The target is a thioredoxin family protein from Gammaproteobacteria.

Target sequence: MRIVEHLGQIEQTITEHRIVLLYVQAPNCGVCRVFLERVQGMEADFDDVQFIQANIADVPNIAGRFHVLTAPAVLVFLSGKEIYRGARYLKLDEIKEVLQDCQGV

Starting nanobody, numbered sequentially along the chain: QVQLVESGGGSVQAGGSLRLSCAASGNTDRIVVFGWFRQAPGKEREGVAALLTVVNAPYYADSVKGRFTVSLDNAKNTVYLQMNSLKPEDTALYYCAAGLNFIDRRIFRTDSYDYWGQGTQVTVSA

The two are predicted to dock like this:
Amino acid sequence: MRIVEHLGQIEQTITEHRIVLLYVQAPNCGVCRVFLERVQGMEADFDDVQFIQANIADVPNIAGRFHVLTAPAVLVFLSGKEIYRGARYLKLDEIKEVLQDCQGV
Amino acid sequence: QVQLVESGGGSVQAGGSLRLSCAASGNTDRIVVFGWFRQAPGKEREGVAALLTVVNAPYYADSVKGRFTVSLDNAKNTVYLQMNSLKPEDTALYYCAAGLNFIDRRIFRTDSYDYWGQGTQVTVSA
């Protein structure tokens, strides 16, 4: 899963790709590694989805730009617009469903 | 906060048409899906139509497919439900709803929507 280190990289990715999954993590997040591994495990099943990850410590403006209040967070963008988010206790089956749904529209 | 106000309800005879409107106001930028639901007396609220705003993709319940059309006027932040070939079984209180998350398989579930209007009555006489 590609690591992004600047807000501009996130904005460019959302603009350039039809379906984007942004995984947001933080330094003090005990469960972020476990959820990251599970979200990363989806990547091979969705070759038309651009998966990116960011740490709030490296990209501090992400919280203000996307209104991310808790970690981990998953945001899904379709054609440049956020159409789904989940936070803290990620619902992995739901995230997979959302990616499949974006493929069908 | 988002407020939704329905209008356009009324009484018609079977075979007639009505157009419902739902004006959205407040912090509408985060709305990703609009839904139309209906509830007849003694029945549970059911999904009728929905619209995924970003790609303008419509969804219809099987009972209304081909008769009802959902659309959005972005300039007015108003979603419409054009109801043609109305039947007595279409008699219900119709609700507009708006959601912040899109999940296709749950698009007609009431718990998929975050904001609700007060409803507008549609009555179809035999």

Every structure and binding outcome here is computed, not measured.

Is Val54Ile harmful or helpful to the starting nanobody's complex with the target?

Prediction: Very harmful. Val54, in CDR2, rests against the target's Leu78 and Lys81, but with isoleucine the model finds no reliable binding mode. The site may have no room for an extra carbon. The starting design remains the current lead.

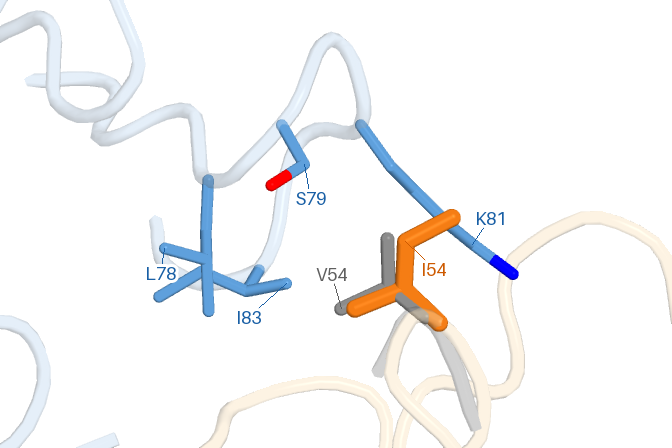
Val54Ile beside target Leu78, Lys81 and Ile83, with the old side chain gray, the new one orange and target residues blue. Each close-up shows one of several predicted models, with close polar atoms joined by dashes; the text goes by what most predictions agree on, which may be fewer bonds.

What is the net effect on binding of Asn101Gln + Phe102Trp + Ile103Pro?

Prediction: A large loss. In the current lead, these CDR3 residues line the target's Ile83 to Arg85 strand. Asn101 hydrogen-bonds to the Arg85 backbone, Phe102 pairs backbone to backbone with Ile83, and Ile103 touches Tyr84 and Glu94. The mutant cannot be placed with confidence. Proline could distort the loop, but no single mutation can be blamed.

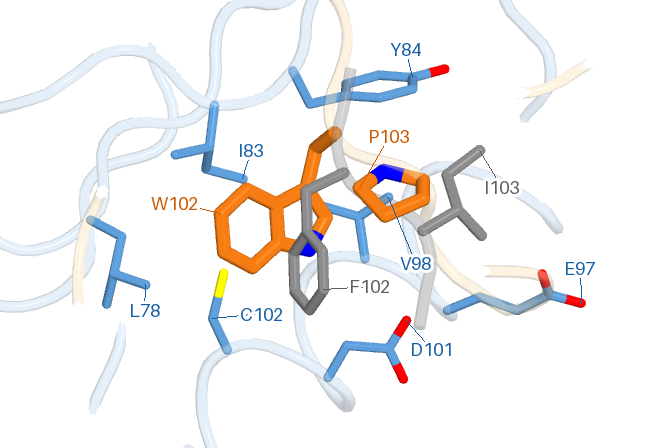
Phe102Trp + Ile103Pro overlaid on the earlier pose, near target Ile83, Tyr84 and Asp101.

How is Asp114Asn expected to bind relative to the current lead?

Prediction: Likely better, and it becomes the current lead. Neither residue at this CDR3 position keeps steady contact with the target, although the binder's Val55 now reaches target Leu78. The benefit is presumably indirect, perhaps from shedding a negative charge when CDR3 must approach an acidic helix.

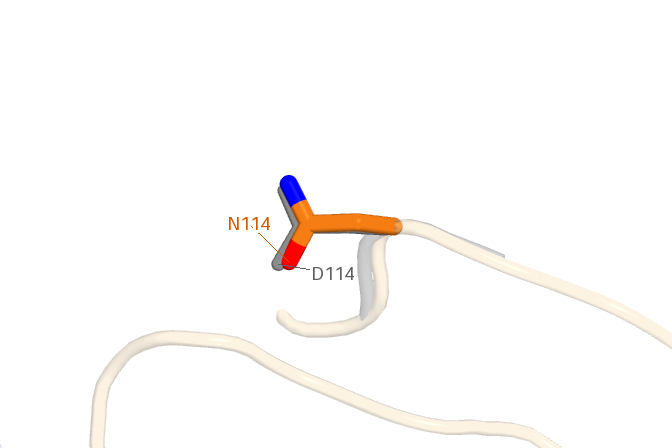
Asp114Asn, with no target residue close enough to draw.

Does Asn101Gln alone help or harm the complex?

Prediction: It does great harm. Like asparagine, glutamine lies against target Tyr84 and hydrogen-bonds to the Arg85 backbone, and the binder's Val32 even gains contact with target Lys81. The contacts do not explain the loss.

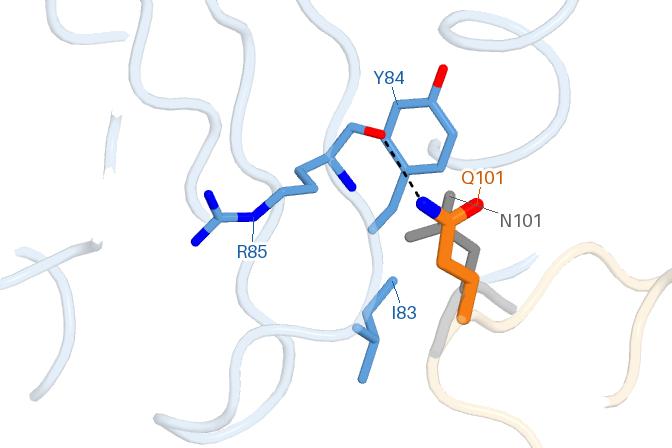
Asn101Gln beside target Ile83, Tyr84 and Arg85.

What is the net effect of Leu100Met + Phe102Ser + Asp104Glu?

Prediction: A loss in binding. Met100, like leucine, only grazes target Ile83. Ser102 keeps the backbone pairing but loses the ring's contact with target Asp101, and Glu104 still holds a negative charge near that aspartate. The binder's Arg106 gains a salt bridge to target Asp93, while Val54 and Val55 leave target Leu78 and Ile31 loses its backbone hydrogen bond to target Lys81. The loosened CDR1 and CDR2 contacts may outweigh the gains.

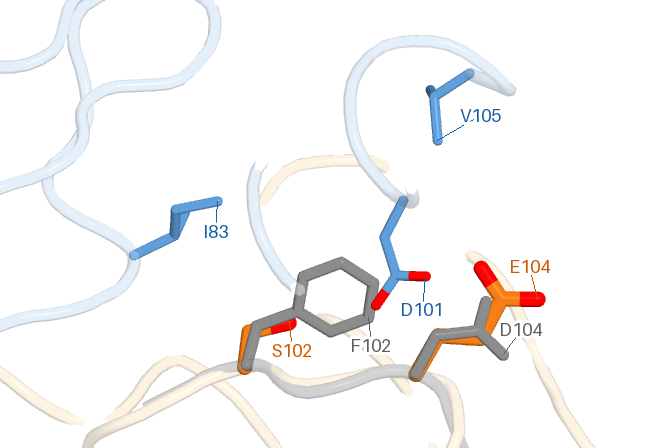
Phe102Ser + Asp104Glu near target Ile83, Asp101 and Val105.

How should Arg105Ser compare with the current lead?

Prediction: Binding likely improves, so the mutation is kept. In CDR3, Arg105's salt bridge to target Glu97 gives way to a serine hydrogen bond, and the binder's Ile103 now touches Glu97 too. Exposed salt bridges are often worth little, and the smaller residue may let the loop settle against the helix.

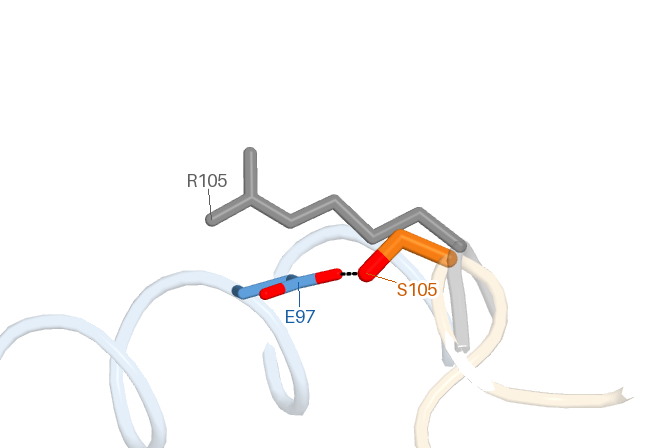
Arg105Ser beside target Glu97.

Is Val55Ile harmful or helpful?

Prediction: Strongly harmful. Val55, in CDR2, touches both Leu78 and Val105 of the target, whereas isoleucine retains only Val105. Its shape may fit this hydrophobic patch less well.

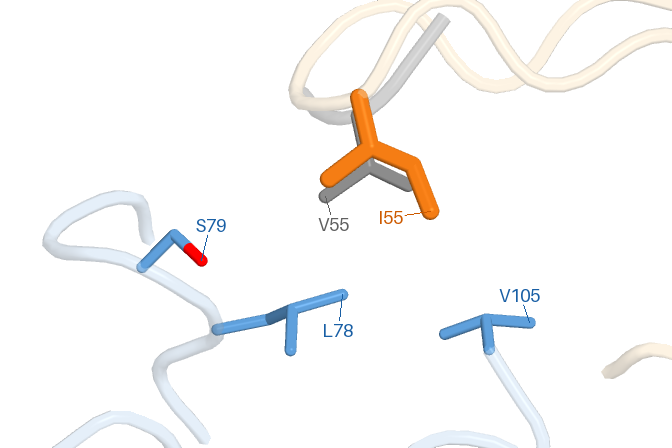
Val55Ile near target Leu78, Ser79 and Val105.

What happens to binding when the current lead takes Phe102Gly?

Prediction: It falls sharply. Phe102 lies against target Ile83 and Asp101 while pairing with the Ile83 backbone, and the glycine design has no dependable pose. Glycine removes the ring and adds flexibility, and either could unsettle the pairing.

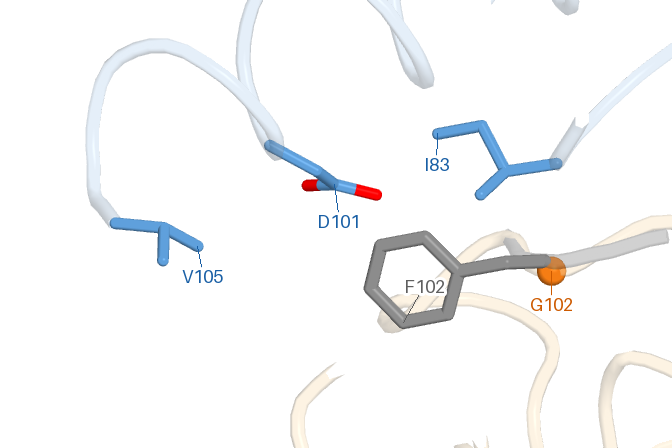
Phe102Gly near target Ile83, Asp101 and Val105.

What outcome is expected for Ile103Glu?

Prediction: Likely much weaker binding. Ile103 sits among the target's Tyr84, Glu94 and Glu97, and with glutamate no convincing complex emerges. Trading hydrophobic packing for a negative charge beside two other glutamates is the probable cause.

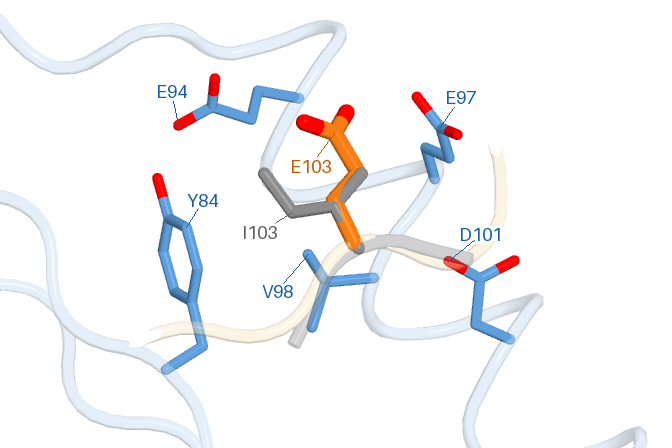
Ile103Glu overlaid on the earlier pose, among target Tyr84, Glu94 and Glu97.

Does Val32Arg harm or help the complex?

Prediction: It harms it severely. Val32, in CDR1, makes a hydrophobic contact with target Ile83, and the arginine design cannot be reliably positioned. A long, charged side chain probably suits neither that surface nor nearby target Lys81.

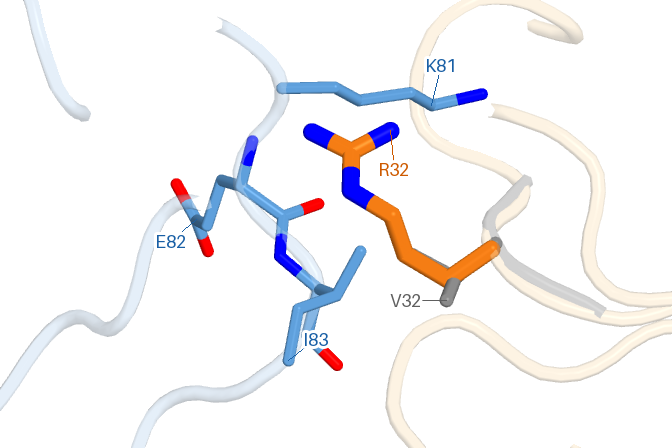
Val32Arg overlaid on the earlier pose, beside target Lys81, Glu82 and Ile83.

What is the net effect of Thr53Ser + Val54Ala + Phe102Tyr?

Prediction: A large loss in binding. In the current lead, Thr53 hydrogen-bonds to target Lys81, Val54 touches Leu78 and Lys81, and Phe102 sits on Ile83 and Asp101. The mutant's placement is uncertain. Trimming two CDR2 side chains could weaken packing, but the three effects cannot be separated.

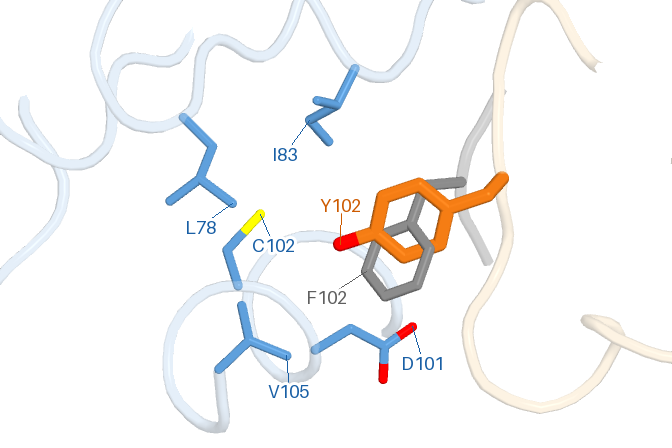
Phe102Tyr overlaid on the earlier pose, near target Ile83, Asp101 and Val105.

How is Phe102Ser alone expected to fare against the current lead?

Prediction: Likely far worse. Phe102's contacts with target Ile83 and Asp101 give way to no trustworthy pose. Serine did keep the backbone pairing in an earlier triple mutant, but that design also lost ground. Together with the glycine result, this suggests the position needs a substantial side chain.

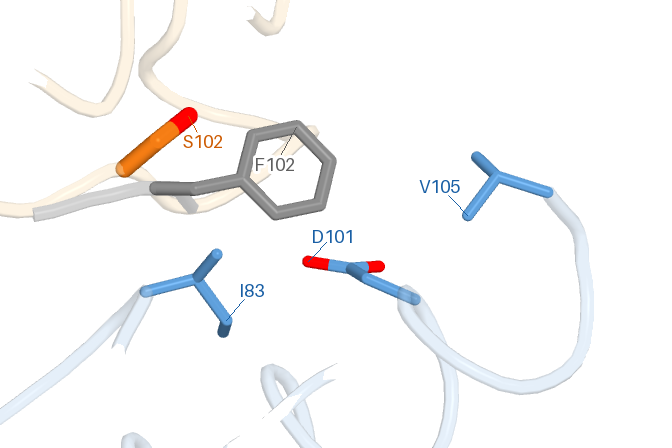
Phe102Ser overlaid on the earlier pose, near target Ile83, Asp101 and Val105.

Is Ala57Thr + Asn101Gln + Asp104Arg harmful or helpful?

Prediction: Very helpful, and all three pass into the current lead. Thr57, in CDR2, brushes target Val105, where alanine had no steady contact. Gln101 keeps asparagine's contacts with target Tyr84 and Arg85. Arg104 retains the packing and backbone hydrogen bond with target Asp101 while ending the like-charge pairing.

Elsewhere, the binder's Asp29 gains a backbone hydrogen bond to target Lys81 and Leu52 reaches target Val105, while Thr53 lets go of Lys81 and Phe102 stops packing against Ile83. Relief of repulsion is a plausible reason for the gain, especially as Asn101Gln alone fared badly, but Asp104Arg is never tested by itself.

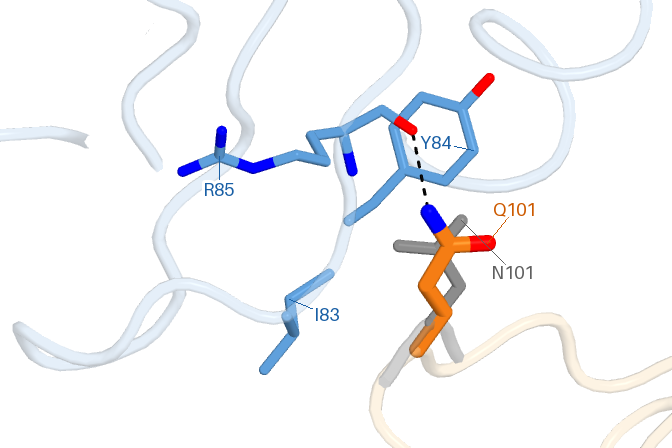
Asn101Gln near target Ile83, Tyr84 and Arg85.

What is the net effect on binding of Leu100Pro?

Prediction: Essentially none, and the current lead stands. Both leucine and proline only skim target Ile83, which may explain why this CDR3 position tolerates the swap. The binder's Thr53 regains its hydrogen bond to target Lys81 without evident benefit.

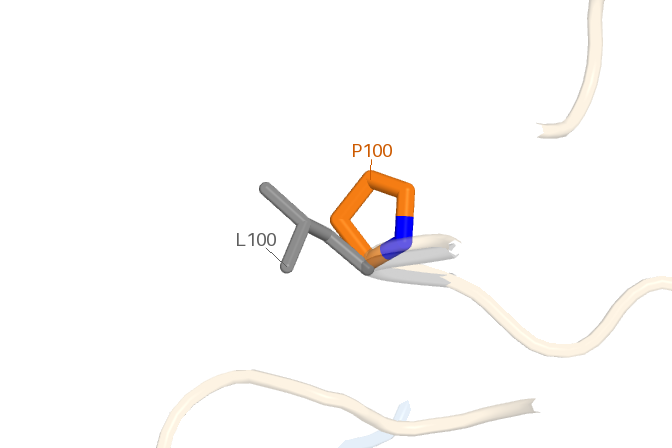
Leu100Pro, with no target residue near enough to show.

How should Phe102Tyr alone compare with the current lead?

Prediction: Likely comparable, so phenylalanine stays. Tyrosine preserves the backbone pairing with target Ile83 and the packing against target Asp101. The ring seems to be what matters. This hints that the CDR2 mutations hurt the earlier Tyr102 design, though the background differed.

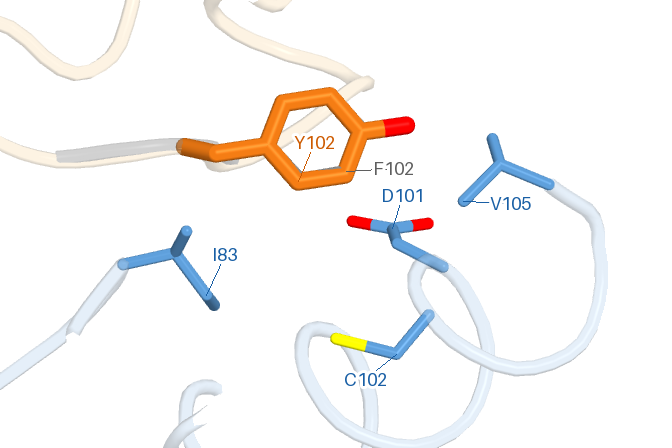
Phe102Tyr near target Ile83, Asp101 and Val105.

Is Thr28Ile harmful or helpful?

Prediction: Neither, and it is not adopted. This CDR1 position has no lasting target contact with either residue, so the added hydrophobic surface apparently has nothing to meet.

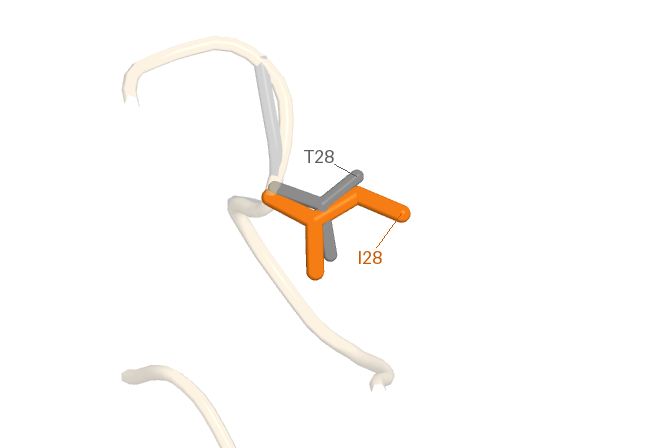
Thr28Ile, with no target residue within drawing range.

What is the net effect on binding of Val55Tyr?

Prediction: Little or none, so valine stays. Tyrosine gives up target Leu78 but keeps Val105, and it both touches and hydrogen-bonds to target Ser79. The binder's Phe102 also reaches Val105. These gains may offset losing Leu78, a loss isoleucine suffered without compensation in an earlier background. Size alone evidently does not decide this position.

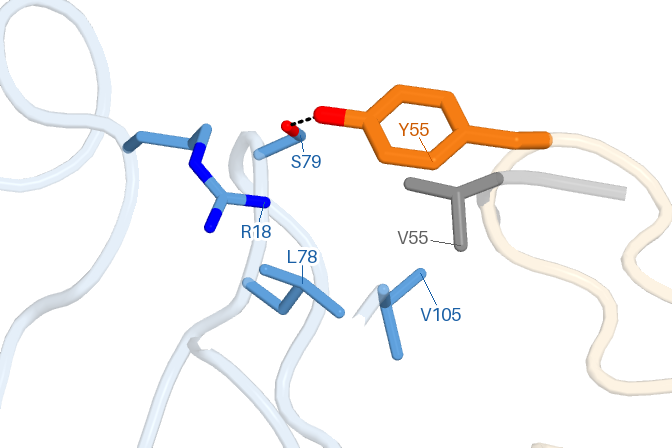
Val55Tyr near target Leu78, Ser79 and Val105.

The best design carries Ala57Thr + Asn101Gln + Asp104Arg + Arg105Ser + Asp114Asn. It has a confidently modelled interface and is predicted to bind far better than the starting nanobody.

Final sequence: QVQLVESGGGSVQAGGSLRLSCAASGNTDRIVVFGWFRQAPGKEREGVAALLTVVNTPYYADSVKGRFTVSLDNAKNTVYLQMNSLKPEDTALYYCAAGLQFIRSRIFRTDSYNYWGQGTQVTVSA

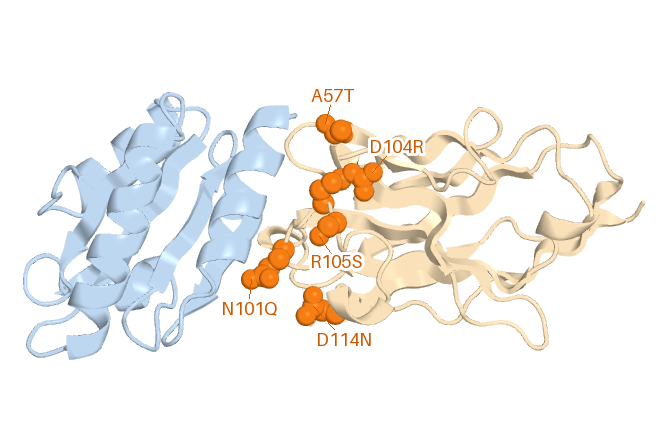
The final complex, with the target pale blue, the binder pale orange and side chains that differ from the start as orange spheres.

Against this target, the predictions favor a CDR3 that follows the Ile83 to Arg85 strand, with an aromatic residue at binder position 102 and hydrophobic Ile103 against target Tyr84. Gln101 bonds to the target's Arg85 backbone, but is favored only alongside Thr57 and Arg104. Facing the acidic helix, the preferred binder residues are Arg104 at target Asp101, a small polar Ser105 at Glu97, and Arg106 in a salt bridge with Glu94. Neutral asparagine is preferred to aspartate at binder position 114.

In CDR1 and CDR2, the predictions favor compact hydrophobic side chains: Val32 on target Ile83, and Val54 and Val55 on target Leu78, with tyrosine tolerated at 55. Backbone hydrogen bonds from the binder's Asp29 and Ile31 hold target Lys81. The binder changes they argue against are glycine or serine at 102, arginine at 32, isoleucine at 54 or 55, and negative charge facing the helix, particularly at 103.